Researcher: Which surface of the target, a DUF1540 domain-containing protein from Bacillota, does this antibody Fv cover?

The target sequence is: MQVKIHIIRFLYKGEFFMTKIICGVLNCYLNKDKYCCAESIDVTGDGAQSRGATNCETFAKDKGGFKSSAKTIKEQADVSCEANTCVHNEDNKCRSQTIQIHGSSVDKSEETFCTTFRLK

The starting design is: VH: QVHLVQSGAEVKEPGSSVTVSCKASGGTLSYYTYSWVRQAPGQGLEWMGGISLLKDRTTSAQRFQGRVTFTADESTTTVYMDLSSLRSDDTAVYYCARSSAFKILIPGVGPINALPSWGQGTLVTVSS VL: EIVMTQSPATLSLSSGERATLSCRASRSYGNKFAWYQQKPGQAPRLLIYDVSKLDTGFSARFAGSGSGTEFTLTISSLQSEDSAIYYCQQYTMKGIWTFGQGTKVEIK

Predicted complex (target, then binder):
């Protein structure tokens, strides 16, 4: 039983880590209607002790040059995460079904954070 | 498709500075990160740092502390690397490379931070 | 700084043999790991990114794998055009990026 469950988890881990991303950072070039259009994102915060120490490194300010036809809301995305202190982090991947990214008055990635972060 | 075309070879005196340019023909700078990588004769690859117009950020490797500056000119679609206080062990081929995988013909692909696109290289020789 | 150490320094094999190149990181850091191929007089070419994703223009004979601190490039059936120096690279999100010292692959 335990070996079977481990093998199944390993296979899914190797093919898909798909997480729904709800994003309140409205001026990101990948944001559409509070969702992320990226197929993958990178979250920083090695050794983070709180959600404020996590950041969406994929964030960049929308400068108006990215074509709207390339922005398609993704139901799920691959989330890589350095915050190995988070309960949802397994081998630098996020295992949460949904994450929320927030930030107010954001000019740079360091002003974003993952509110789904939970210290082990 | 974008081609990275670098400026020509240079011969420099110790203590001087060099600027290597990298023109991104057929593209825009705005959604990319440009890295600089050098290779001394018979040696491996050394990442120097780069500039991200996407993130409005520059990063430099520690060993170039205060000697390297990265800039960009969006009107000419050109990025620059300035290396000062040259010494003989700065003799190398200097490459520009572009990080990003917004491949126009592959929808849904997110950013790739590896270095998929490279310039032809610029030999900088610092006389001993 | 994350040091990337490649082995072997040189790999001499006959055409059709399986080549295995290793790269070890000085510490675990995640999956931002790539392989590059460089032929004499040319710029490096991205071969594999994110550990196992093959870049366009390369044969499926090339495969990347690994996790933690140990990463591997495999060439399933070595051909003459595969003679090159192969470099591994880590590109952590906020770190200083580093290359391995290279593995030269040559055909006997």
């Amino acid at each position: 039983m335990q070996v079977k469950i481990h093998i199944i988890r390993f296979l899914y881990k190797g093919e898909f880590f798909m997480t729904k991303i709800i994003c309140g950072v409205l001026n990101c070039y990948l944001n559409k209607d509070k969702y992320c259009c990226a197929e993958s994102i990178d979250v920083t915060g090695d050794g983070a002790q709180s959600r404020g120490a996590t950041n969406c490194e994929t964030f960049a300010k929308d400068k108006g040059g990215f074509k709207s036809s390339a922005k398609t809301i993704k139901e799920q995305a691959d989330v890589s995460c350095e915050a190995n202190t988070c309960v949802h982090n397994e081998d630098n991947k996020c295992r949460s079904q949904t994450i929320q990214i927030h930030g107010s008055s954001v000019d740079k990635s360091e002003e974003t954070f993952c509110t789904t972060f939970r210290l082990k | 498709q974008v081609h990275l075309v670098q400026s020509g070879a240079e011969v420099k005196e110790p203590g001087s500075s060099v600027t290597v340019s990298c023109k991104a023909s057929g593209g825009t700078l705005s959604y990319y990160t440009y890295s600089w990588v050098r290779q001394a004769p018979g040696q491996g690859l050394e990442w120097m740092g780069g500039i991200s117009l996407l993130k409005d950020r520059t990063t430099s490797a520690q060993r170039f502390q205060g000697r390297v500056t990265f800039t960009a000119d969006e009107s000419t679609t050109t990025v620059y690397m300035d290396l000062s206080s040259l010494r003989s062990d700065d003799t190398a081929v200097y490459y520009c490379a572009r990080s990003s995988a917004f491949k126009i013909l592959i929808p849904g692909v997110g950013p790739i931070n590896a270095l998929p696109s490279w310039g032809q290289g610029t030999l900088v020789t610092v006389s001993s | 700084e994350i040091v990337m150490t490649q082995s072997p320094a040189t790999l001499s094999l006959s055409s059709g043999e399986r080549a295995t190149l290793s790269c070890r990181a000085s510490r675990s850091y995640g999956n931002k790991f790539a392989w590059y191929q460089q032929k004499p007089g040319q710029a490096p070419r991205l071969l594999i990114y994110d550990v196992s994703k093959l870049d366009t223009g390369f044969s499926a004979r090339f495969a990347g794998s690994g996790s933690g601190t140990e990463f591997t490039l495999t060439i399933s059936s070595l051909q003459s055009e595969d003679s090159a120096i192969y470099y591994c690279q880590q590109y952590t999100m906020k770190g200083i990026w580093t290359f391995g010292q290279g593995t030269k692959v040559e055909i006997k």

Modeller: It covers several loops and short strands. All structures and binding effects here are model predictions, with no experiment behind them. Residues are numbered sequentially along each chain, and the binder's are marked VH or VL.

VH Tyr31, Leu54 and Phe102 rest on a target patch formed by Tyr29, Ala60 and Phe66. VH Lys55 and Arg57 meet the target's acidic Glu57, and VH Asp56 pairs with its Lys63. VL covers the strand around target Asp42.

Researcher: What does VH I106S do in the first trial?

Modeller: VH Ile106, in CDR-H3, has no steady target contact. The variant scores level with the start, which stays the best design so far. Serine makes no lasting contact either, which probably explains the indifference.

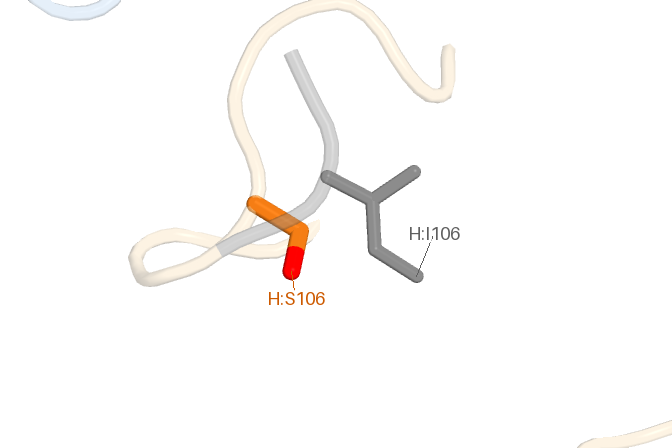
VH I106S, with no target residue near enough to draw; close-ups show old side chains in gray, new ones in orange and target residues in blue. Only one of the repeated predictions is pictured each time, with dashes for its possible hydrogen bonds; the text follows the consensus of the predictions, so the two can differ.

Researcher: What about VH L105P together with VL M93F?

Modeller: VH Leu105 has no stable contact, while VL Met93, in CDR-L3, lies against target Asp42, Val43, Thr44, Ser80 and Glu82. The pair gives a predicted gain and is carried forward. VH Pro105 grazes target Ala70, and VL Phe93 rests on Asp42, Ser80 and Glu82. Proline may stiffen the loop, and the flat ring may suit the strand surface, but neither can be credited alone.

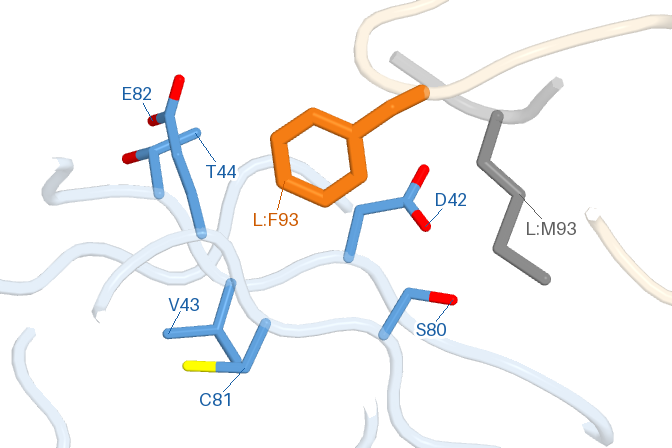
VL M93F beside target Asp42, Val43, Thr44, Ser80, Cys81 and Glu82.

Researcher: And VH R57Y with VH I104Y?

Modeller: VH Arg57, in CDR-H2, forms salt bridges with target Glu57 and Glu110, and VH Ile104, in CDR-H3, touches target Leu30. This variant ranks far worse than the best design so far and is dropped. The model cannot place it reliably, so there are no new contacts to read. Lost charge pairing, a bulky ring at VH 104, or both could be responsible.

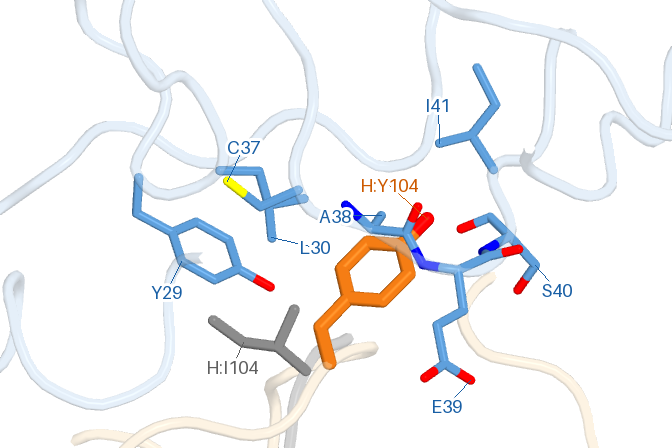
VH I104Y laid onto the earlier pose, near target Tyr29, Leu30 and Cys37 through Ile41.

Researcher: How does VL F93E fare?

Modeller: VL Phe93 sits on target Asp42, Ser80 and Glu82. Replacing it brings a predicted loss, so phenylalanine stays. Glutamate keeps only the contact with Asp42, putting two negative charges close together. Repulsion and reduced packing are the likely costs.

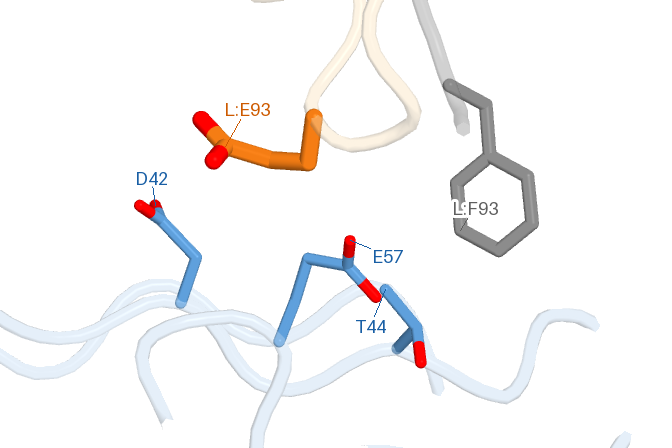
VL F93E with target Asp42, Thr44 and Glu57.

Researcher: What happens with VH K55Q?

Modeller: VH Lys55 hydrogen-bonds to target Ser109 and the backbone of Glu57 and Phe59. The ranking hardly moves, and lysine is retained. Glutamine bonds to the backbone of Glu57, Thr58 and Phe59, while VH Arg57 adds contacts with Glu57. Donating hydrogen bonds seems to matter more here than carrying a charge.

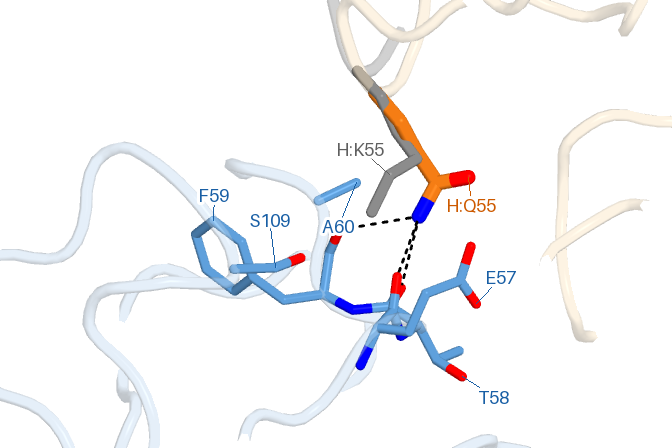
VH K55Q with target Glu57, Thr58, Phe59, Ala60 and Ser109.

Researcher: And VL K32S?

Modeller: VL Lys32, in CDR-L1, makes a salt bridge with target Asp42. The variant scores about the same and is not adopted. Serine has no steady contact, so the bridge apparently adds little, perhaps because water competes for both charges.

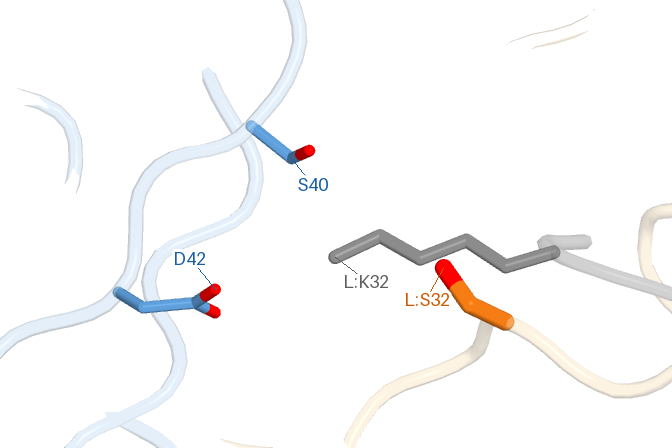
VL K32S near target Ser40 and Asp42.

Researcher: What does VH I104L change?

Modeller: VH Ile104 leans on target Leu30. With leucine the design scores above the best design so far and replaces it. Leucine reaches target Leu30, Cys37 and Phe66, and VL Phe93 picks up Asn92. The two side chains are the same size, but leucine branches farther from the backbone, which probably fits this hydrophobic patch better.

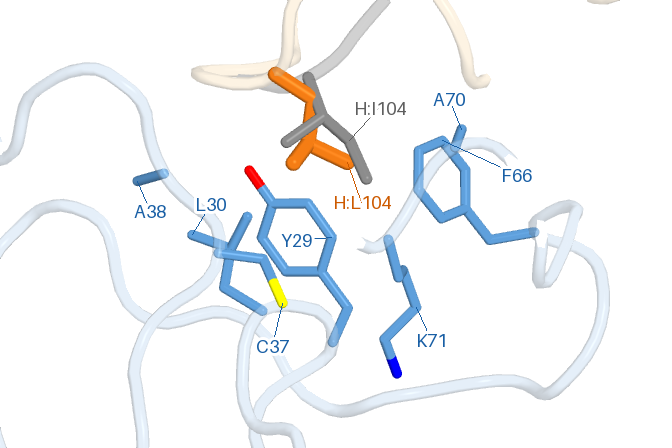
VH I104L among target Tyr29, Leu30, Cys37, Ala38, Phe66, Ala70 and Lys71.

Researcher: What about VH L104W?

Modeller: VH Leu104 touches target Leu30, Cys37 and Phe66. The substitution causes a large predicted loss, and leucine stays. Tryptophan lies against Cys37 and Lys71, giving up Leu30 and Phe66, and VH Ile106 loses its own contact with Phe66. The double ring is probably too large to settle where leucine does.

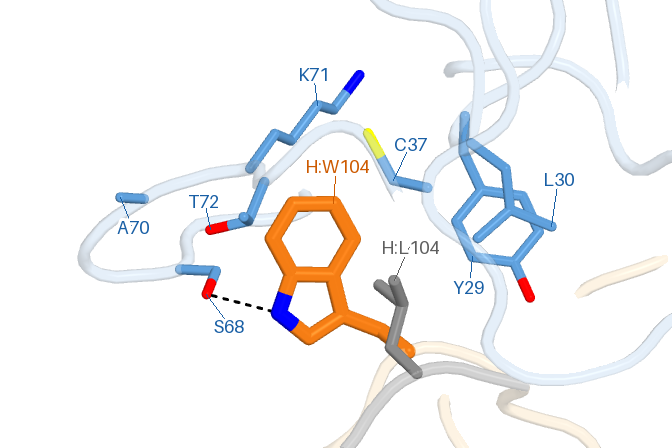
VH L104W with target Tyr29, Leu30, Cys37, Ser68, Ala70, Lys71 and Thr72.

Researcher: How does VL Y91R do?

Modeller: VL Tyr91, in CDR-L3, has no persistent target contact. Arginine ranks better and is carried forward. It only brushes target Asp42, but contacts shift elsewhere. VH Tyr31 gains a hydrogen bond to the target's Lys67 backbone, and VH Leu54 reaches Phe66. VH Lys103 gains Ala38 but loses its bonds to Glu39 and Asp42, and VH Leu104 leaves Cys37. Positive charge near Asp42 may help, though the contacts offer no clear explanation.

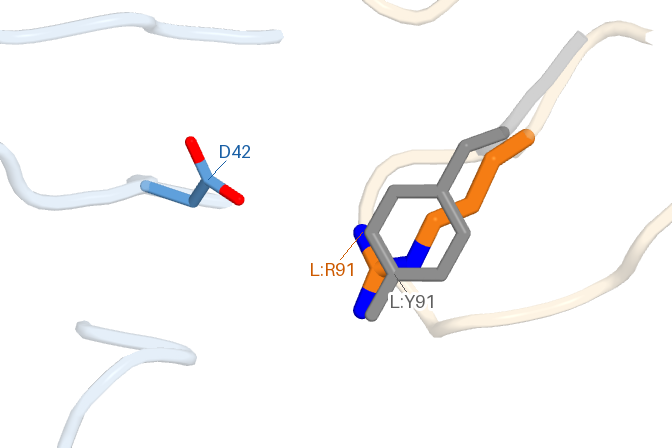
VL Y91R beside target Asp42.

Researcher: And VH D56E?

Modeller: VH Asp56, in CDR-H2, forms a salt bridge with target Lys63. There is no predicted change to speak of, so aspartate remains. The longer glutamate pairs with both Lys61 and Lys63, but an extra bridge to a flexible lysine may be worth little.

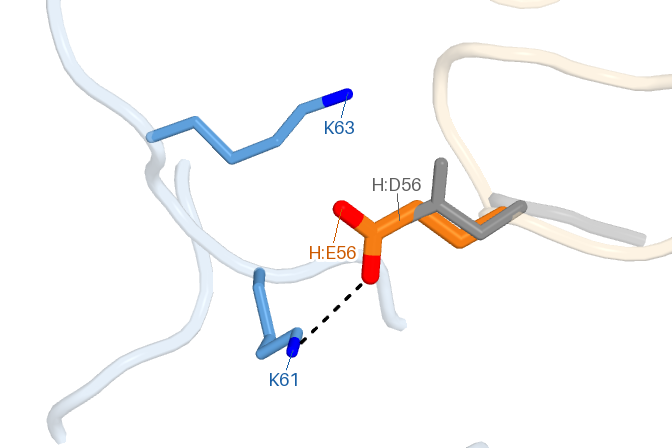
VH D56E with target Lys61 and Lys63.

Researcher: What comes of VL K94I?

Modeller: VL Lys94 rests against target Thr44. The variant ranks alongside the best design so far, which stands. Isoleucine touches Thr44 too, suggesting that the carbon portion of either side chain is enough.

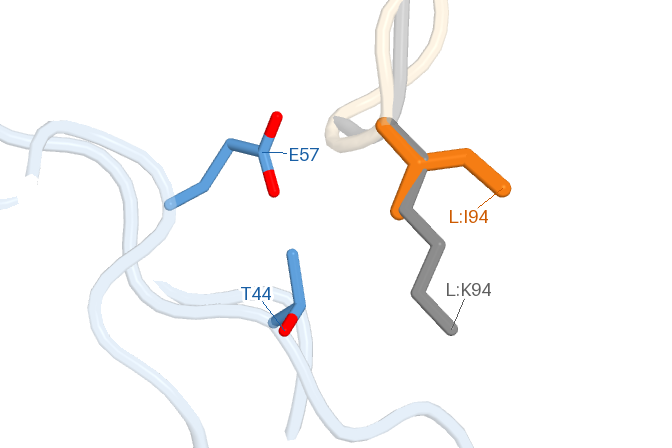
VL K94I near target Thr44 and Glu57.

Researcher: What about VH D56F with VH L104F?

Modeller: VH Asp56 pairs with target Lys63, and VH Leu104 now contacts target Tyr29, Leu30, Ser68 and Lys71. Together the substitutions score below the best design so far, and neither is kept. VH Phe56 lies against Lys63 without a salt bridge, while VH Phe104 touches Leu30, Ala70 and Lys71. VH Tyr31 loses its bond to Lys67, and VH Lys103 trades Ala38 and the Ser40 backbone for Asp42. A ring at VH 104 may displace the loop, but this trial cannot separate the two effects.

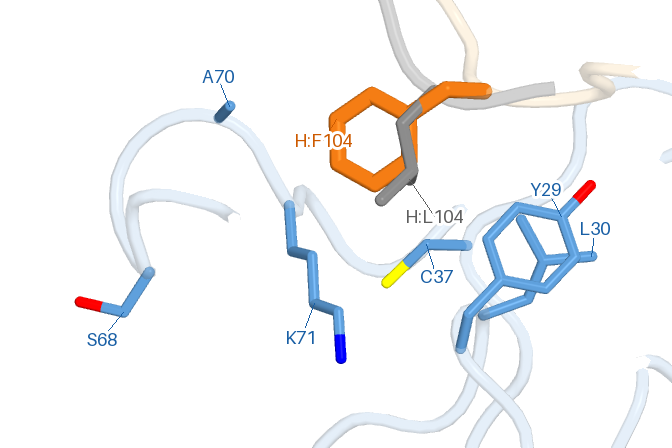
VH L104F with target Tyr29, Leu30, Cys37, Ser68, Ala70 and Lys71.

Researcher: How does VH D56Y fare alone?

Modeller: It removes the salt bridge from VH Asp56 to target Lys63. The design scores about the same, and aspartate is kept. Tyrosine packs against Lys63, perhaps making up for the charge pair. Tolerance of a ring here points toward VH Phe104 in the previous loss, without proving it.

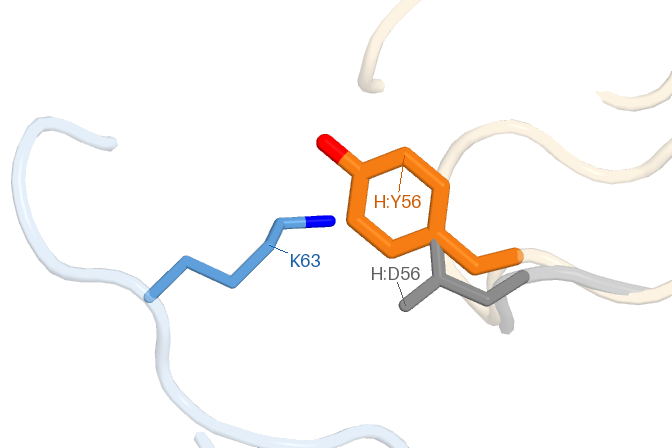
VH D56Y beside target Lys63.

Researcher: And VH P105S?

Modeller: VH Pro105 lightly touches target Ser68 and Ser69. The ranking is essentially unchanged, so proline stays. Serine hydrogen-bonds to Ser69 through its backbone, using chemistry that proline partly lacks. That may offset the lost rigidity, or the position may simply matter little.

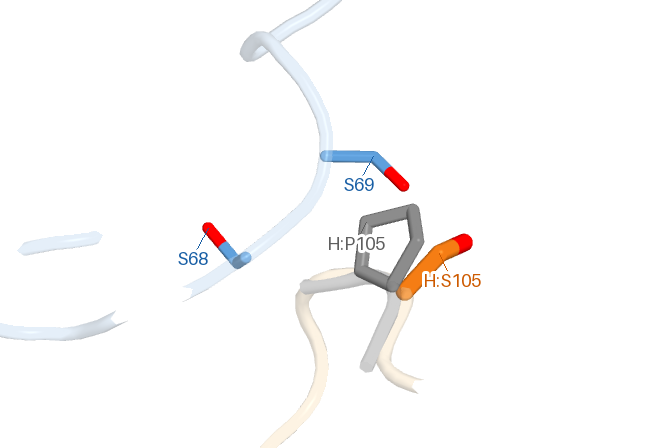
VH P105S with target Ser68 and Ser69.

Researcher: Which design is best overall?

Modeller: The one carrying VH I104L, VH L105P, VL Y91R and VL M93F. It ranks far better than the start, with a confidently predicted interface.

Its sequence is: VH: QVHLVQSGAEVKEPGSSVTVSCKASGGTLSYYTYSWVRQAPGQGLEWMGGISLLKDRTTSAQRFQGRVTFTADESTTTVYMDLSSLRSDDTAVYYCARSSAFKLPIPGVGPINALPSWGQGTLVTVSS VL: EIVMTQSPATLSLSSGERATLSCRASRSYGNKFAWYQQKPGQAPRLLIYDVSKLDTGFSARFAGSGSGTEFTLTISSLQSEDSAIYYCQQRTFKGIWTFGQGTKVEIK

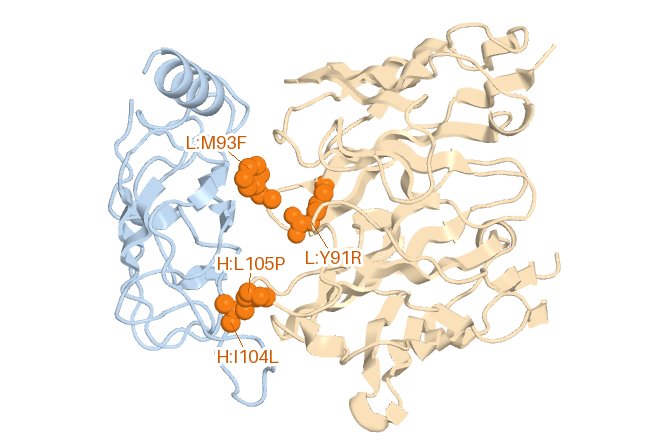
The final complex, with the target pale blue, the binder pale orange and side chains that differ from the start as orange spheres.

Researcher: What does this target want from a binder?

Modeller: The predictions favor hydrophobic packing on target Tyr29, Leu30 and Phe66, with leucine at VH 104. VH Tyr31, Leu54 and Phe102 share that patch, though they are never varied. Near target Asp42, the favored residues are arginine at VL 91 and phenylalanine at VL 93, the latter gained only as part of a pair.

VH 55 appears to need a hydrogen-bond donor for the target backbone around Glu57. VH Arg57 pairs with that glutamate, but is never tested alone. VH 56, 105 and 106 and VL 32 and 94 tolerate the single substitutions tried, and an added salt bridge need not bring a predicted gain.

The predictions argue against an acid at VL 93 and aromatic rings at VH 104, most clearly tryptophan.